Side-chain mutations in a minibinder against GreB

The target is the bacterial transcription elongation factor GreB.

Target sequence: MSKNNYTTRKGFDRYRDELNQLVKIERPEMTKTVAWAASLGDRSENADYKYGKKRLREIDKRIRFLTARIEDAVVVEPREIESDKIQFGATVTTEDEDGNTKKYSIVGVDETNPSQGLISWRSPIGKSLLGKEEGDLVIIRTPNGEKELEIIEIEYIDI

Starting binder sequence: SLSGMSAEELLARIDELRREAAEARRRGDYERYREAAEEAMRAVLRLGIKIGYGNIPDIMGMKQKIDNPEVLDRIFDELVEAYREFIRSQ

Predicted complex (target, then binder):
Amino acid sequence: MSKNNYTTRKGFDRYRDELNQLVKIERPEMTKTVAWAASLGDRSENADYKYGKKRLREIDKRIRFLTARIEDAVVVEPREIESDKIQFGATVTTEDEDGNTKKYSIVGVDETNPSQGLISWRSPIGKSLLGKEEGDLVIIRTPNGEKELEIIEIEYIDI
Amino acid sequence: SLSGMSAEELLARIDELRREAAEARRRGDYERYREAAEEAMRAVLRLGIKIGYGNIPDIMGMKQKIDNPEVLDRIFDELVEAYREFIRSQ
Repeated sequence: MSKNNYTTRKGFDRYRDELNQLVKIERPEMTKTVAWAASLGDRSENADYKYGKKRLREIDKRIRFLTARIEDAVVVEPREIESDKIQFGATVTTEDEDGNTKKYSIVGVDETNPSQGLISWRSPIGKSLLGKEEGDLVIIRTPNGEKELEIIEIEYIDI
Repeated sequence: SLSGMSAEELLARIDELRREAAEARRRGDYERYREAAEEAMRAVLRLGIKIGYGNIPDIMGMKQKIDNPEVLDRIFDELVEAYREFIRSQ
């Protein structure tokens, strides 16, 4: 897998916290439930047993996903970056031709929230912003056509 | 692969990778050192998950210590000891 799976510190902490919850609490609790249900007779026809086994498979799948993400993560703390160029973790203020401003924060692929301006560094908009400096012009593609943005401000702040 | 290993197999694998990392460092093969150390980090993560330890290792913090082998070795020692004690208490 690519070693360039950039993740913000907050995104990484969310993964770690969810993995802890699954490993420490949810899986052990469901394991006990399944063991109890198994003591009641024919396992193939016991609804509680079948549900519990299904839930354990779902938990194990999520654990595998989170483990892989944690192993692959390149963790970036935006507040620690000092740069005149847009890179992963930047918060960028843009201005369009009509004078409207918008902020974009460049985050990992699993951290996007378009309504809050959180965009993936691998997205077309993210790729267009990467490497740019204040004063640069960027062309982005929108559903309504191409749009020209000027880079007004680059900040490395808490996302 | 690490996903099919028992807890004891993972412990043995961690020891093996740590020895390989130490040998690579002594001969100046820092690419191999980093590879072996990072694979050992993955093995401790998976061991903690397999045994249900509950406090997932700080893999990010361990990666940040990769250029400080003495500190990293102490972290590995502490994790492995904690895991062995947890296994004994089960």

All structures and binding effects described here come from computation, not from measurement.

The first mutant has glutamate in place of the binder's Ser3, a loop residue with no lasting contact with GreB. Does it attach better than the starting design? Yes, it is predicted to, and it becomes the current lead. Glu3 finds no steady partner either, so the contacts do not explain the gain.

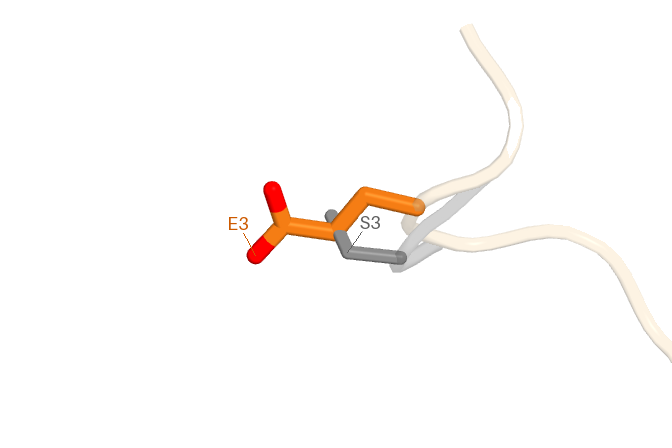
Glutamate (orange) in place of Ser3 (gray), with no target residue, blue in these close-ups, near enough to be drawn. Only one of the repeated predictions is pictured each time, with dashes for its possible hydrogen bonds; the discussion ignores those that don't recur across predictions.

Gln64, on the binder's helix 3, only grazes the target's Arg9. Tyrosine in its place: keep or toss? Toss; predicted binding worsens. The mutant cannot be placed reliably on GreB, perhaps because a bulky ring fits poorly at this edge of the interface.

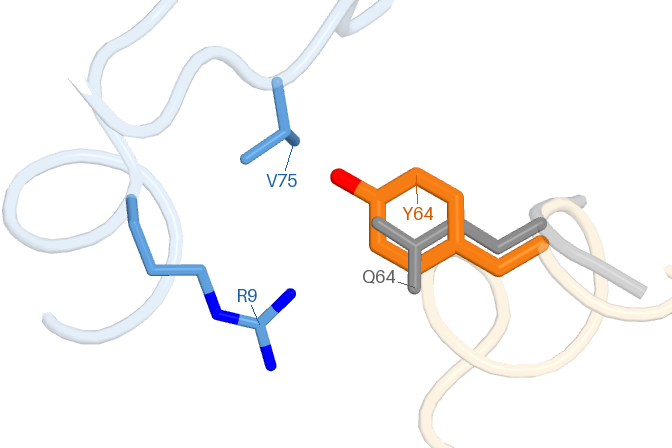
Tyrosine in place of Gln64, with the target's Arg9 and Val75.

The binder's loop residue Asp58 forms a salt bridge with the target's Arg16, while Gln64 brushes the target's Arg9. Does alanine in place of Asp58, together with methionine in place of Gln64, help or harm? The pair greatly harms predicted binding, and no convincing complex emerges. Losing the salt bridge is a plausible cause, but the effects of the two mutations cannot be separated.

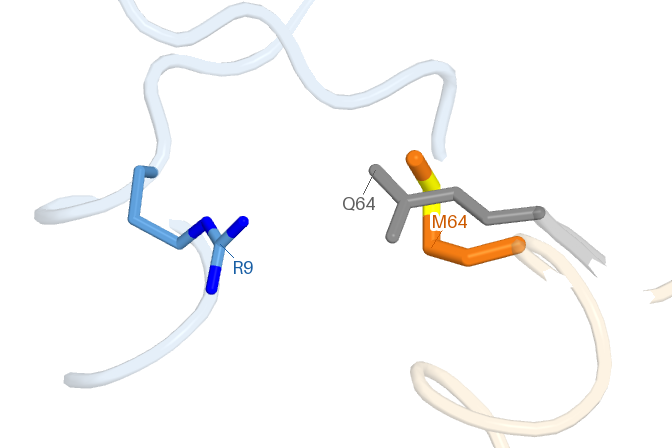
Methionine in place of Gln64, overlaid on the earlier design's pose, with the target's Arg9.

Ile49, on the binder's helix 2, rests against the target's Leu19, Val23 and Thr67. With threonine in its place, does the binder attach better? No, it is predicted to attach far less well, and its position on GreB becomes uncertain. Threonine branches as isoleucine does but is shorter and polar, so it probably covers this largely hydrophobic patch poorly.

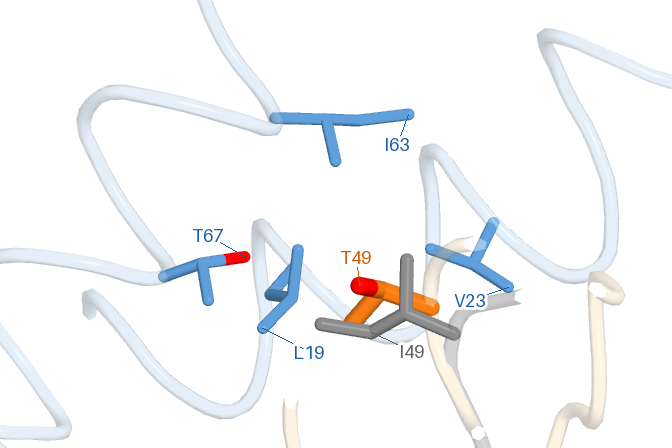
Threonine in place of Ile49, with the target's Leu19, Val23, Ile63 and Thr67.

Should leucine in place of Ile49, facing the same patch, be kept or tossed? Tossed; computed binding worsens sharply, with no dependable bound arrangement. Leucine matches isoleucine in size and greasiness but branches farther from the backbone, which suggests that the patch is sensitive to shape.

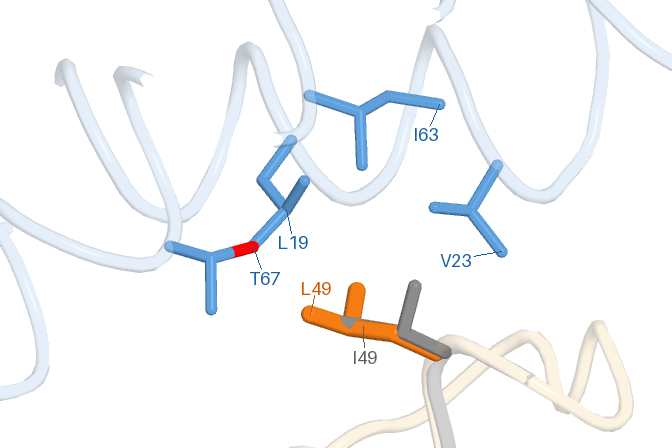
Leucine in place of Ile49, overlaid on the earlier design's pose, with the target's Leu19, Val23, Ile63 and Thr67.

Arg46, also on the binder's helix 2, makes a salt bridge with the target's Glu71. Does lysine in its place help or harm? It harms modelled binding severely, leaving no trustworthy picture of the complex. The positive charge survives, so arginine's longer reach and its flat, hydrogen-bonding guanidinium group are likely what matter.

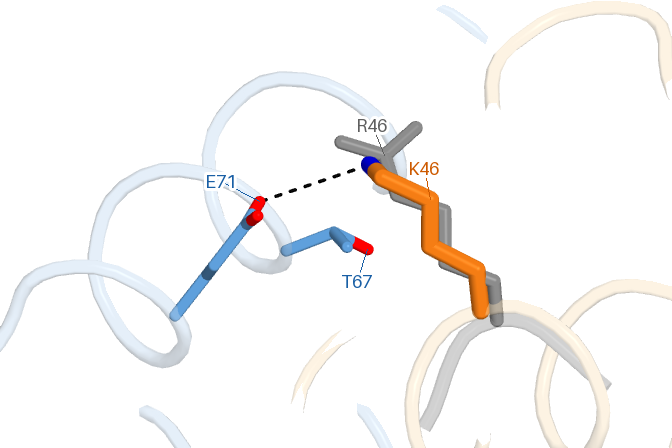
Lysine in place of Arg46, with the target's Thr67 and Glu71.

Neither Gly61 on the binder's helix 3 nor Ser89 on its helix 4 stays in touch with GreB. With alanine in place of each, does the binder attach better? Yes, it is expected to, and both mutations join Glu3 in the current lead. Neither alanine makes a steady contact, but the binder's Asp58 now lies against the target's Arg16, and the binder's Leu45 leaves the target's Thr67. Alanine favors helices more than glycine or serine does and may steady the fold, though neither mutation can be credited alone.

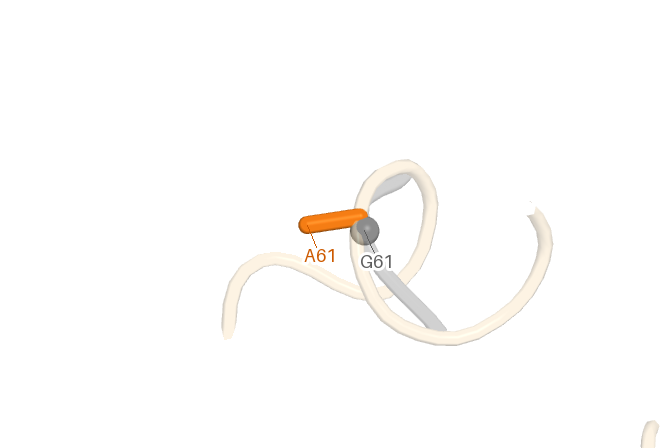
Alanine in place of Gly61, with no target residue near enough to be drawn.

Leu45, on the binder's helix 2, leans on the target's Glu71. Valine in its place: keep or toss? Toss; predicted binding is much worse, and the mutant has no clear seat on GreB. Valine is shorter and less suited to helices, so it may fall short of the target or unsettle the helix that carries Arg46 and Ile49.

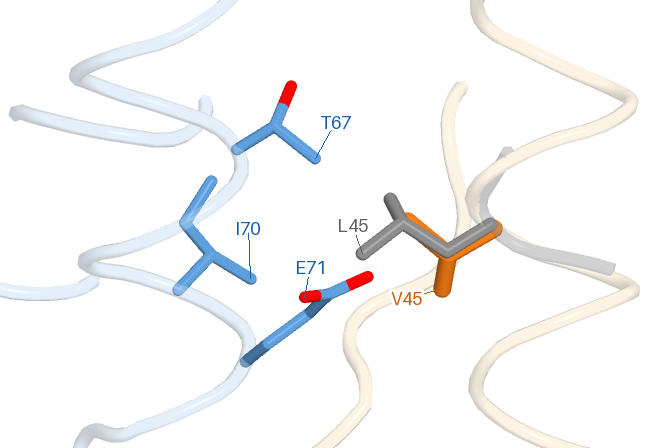
Valine in place of Leu45, overlaid on the earlier design's pose, with the target's Thr67, Ile70 and Glu71.

The binder's loop residue Ile56 touches the target's Leu19 and Asn20 and makes a backbone hydrogen bond with its Arg16. Is leucine in place of Ile56 a help or a harm? It helps predicted binding and enters the current lead. Leu56 keeps those contacts, reaches the target's Val23 and adds a backbone hydrogen bond with Asn20, while the binder's Leu45 loses touch with the target's Glu71. Leucine's different branching probably lets the loop settle more snugly against the target's helix.

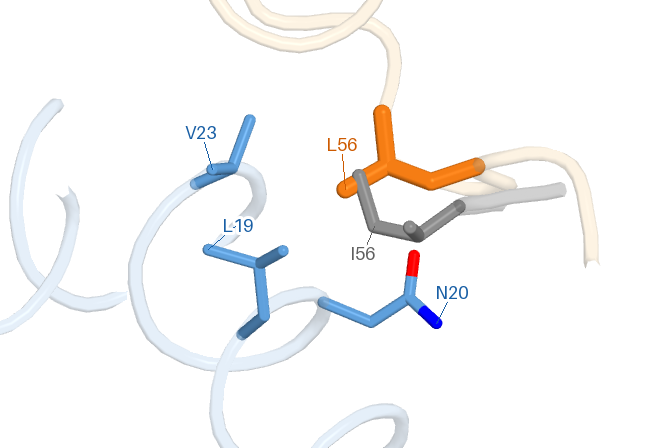
Leucine in place of Ile56, with the target's Leu19, Asn20 and Val23.

The binder's Asp58 now forms a salt bridge with the target's Arg9, lies against its Arg16 and sits near its like-charged Asp13. With glutamate in place of Asp58, does the binder attach better? No, it is predicted to attach far less well. Glu58 keeps the bridge and meets the target's Val75, but leaves Arg16. The binder's Leu56 also loses its hydrogen bond with Arg16, and its Ile59 parts from the target's Ile70. The longer side chain seems to push this whole stretch out of position.

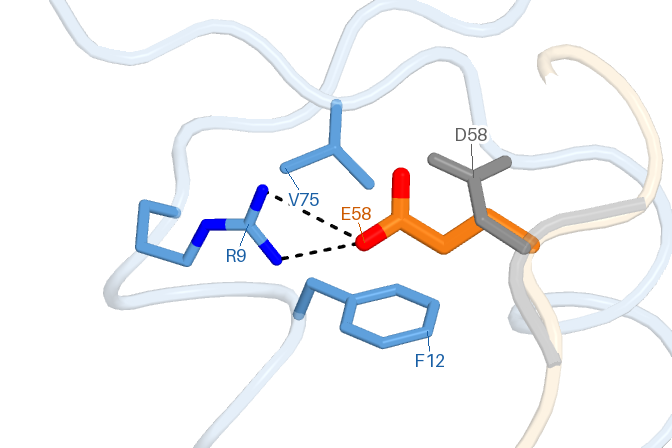
Glutamate in place of Asp58, with the earlier binder overlaid on the new pose beside the target's Arg9, Phe12 and Val75.

Met60, on the binder's helix 3, nestles against the target's Phe12 and Val75. Is alanine in its place one to keep or toss? Keep; computed binding improves, and this mutant becomes the current lead. Ala60 still touches both residues, so a methyl group appears to be enough, and methionine may have crowded the site.

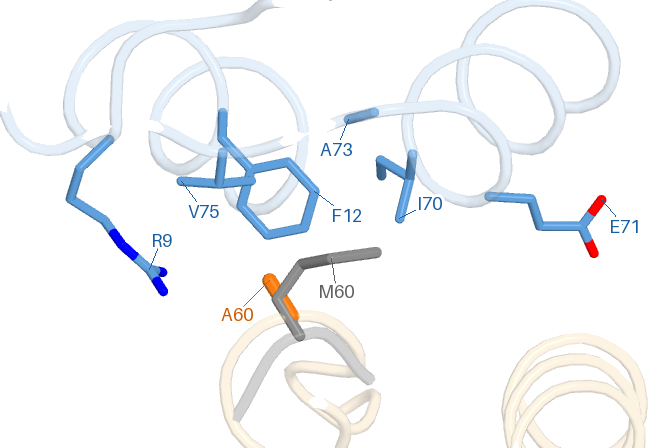
Alanine in place of Met60, with the target's Arg9, Phe12, Ile70, Glu71, Ala73 and Val75.

The binder's Ile49 still covers the target's Leu19, Val23 and Thr67. Does methionine in its place help or harm? It harms predicted binding. Met49 touches the same residues, so the contacts alone do not explain the loss. Taken with threonine and leucine, it suggests that the patch prefers isoleucine's combination of a hydrophobic surface and a stiff, branched shape.

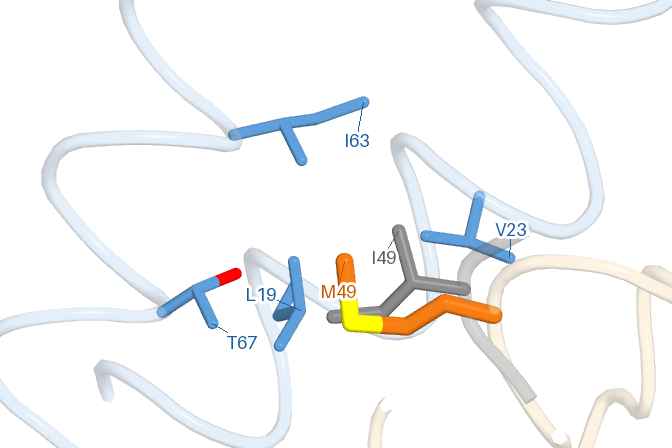
Methionine in place of Ile49, with the target's Leu19, Val23, Ile63 and Thr67.

In the current lead, the loop residue Glu3 just skims the target's Arg64. Does the binder attach better with aspartate in place of Glu3? No, predicted binding is about as before, and Glu3 stays. Asp3 holds no lasting contact, so the length of this acidic side chain probably matters little.

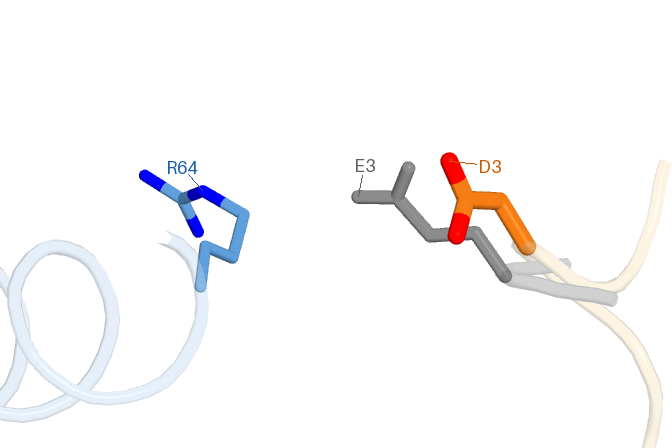
Aspartate in place of Glu3, with the target's Arg64.

Ile59, on the binder's helix 3, presses against the target's Ile70 and Glu71. Lysine in its place: keep or toss? Toss; modelled binding falls steeply, and no reliable complex is found. Although Glu71 offers an opposite charge, the site probably needs a nonpolar side chain to cover Ile70.

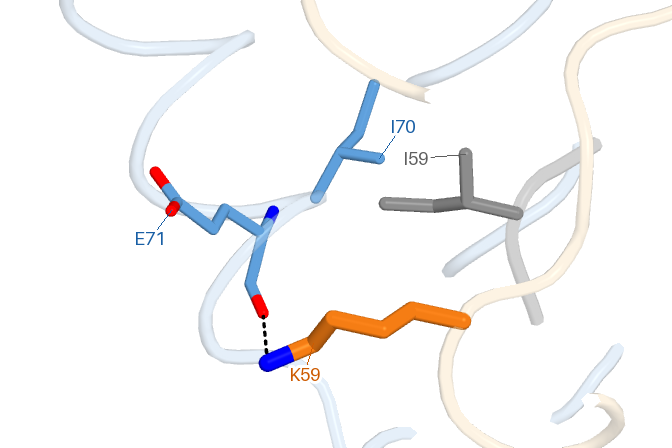
Lysine in place of Ile59, with the target's Ile70 and Glu71.

Arg42, on the binder's helix 2, lies against the target's Glu71. Does lysine in its place help or harm? Neither, really, in the prediction, so the current lead retains Arg42. Lys42 also rests on Glu71. Unlike Arg46, Arg42 makes no salt bridge there, which may be why the same swap is tolerated.

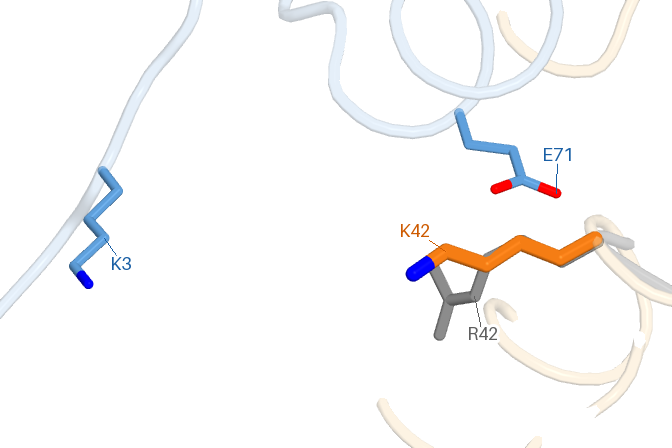
Lysine in place of Arg42, with the target's Lys3 and Glu71.

The best design overall carries the mutations to Glu3, Leu56, Ala60, Ala61 and Ala89. It is predicted to bind far better than the starting design, and its interface is modelled with confidence.

Its sequence: SLEGMSAEELLARIDELRREAAEARRRGDYERYREAAEEAMRAVLRLGIKIGYGNLPDIAAMKQKIDNPEVLDRIFDELVEAYREFIRAQ

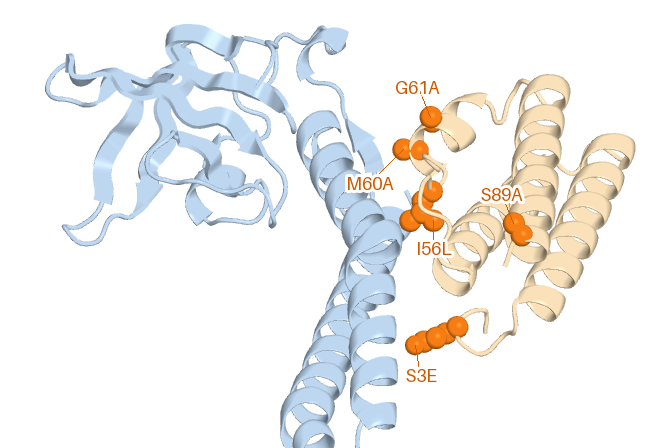
The final complex, with GreB in pale blue, the binder in pale orange and the side chains that differ from the start as orange spheres.

Against GreB, the predictions favor closely fitted nonpolar side chains. The binder's Ile49 and Leu56 share the target's Leu19 and Val23, with Leu56 also making backbone hydrogen bonds to the target's Arg16 and Asn20. The binder's Ile59 covers the target's Ile70, and its small Ala60 suits the target's Phe12 and Val75. Charged groups need the proper reach: arginine at binder position 46 for the target's Glu71, and aspartate at 58 for the target's Arg9 and Arg16. Alanines at binder positions 61 and 89 are favored as a pair, while position 42 accepts arginine or lysine and position 3 accepts either acid.

The predictions argue against threonine, leucine or methionine at binder position 49, lysine at 46 or 59, glutamate at 58, valine at 45 and tyrosine at 64. At the heart of this interface, they favor a side chain with the fitting length and branching over one that merely has the same charge or greasiness.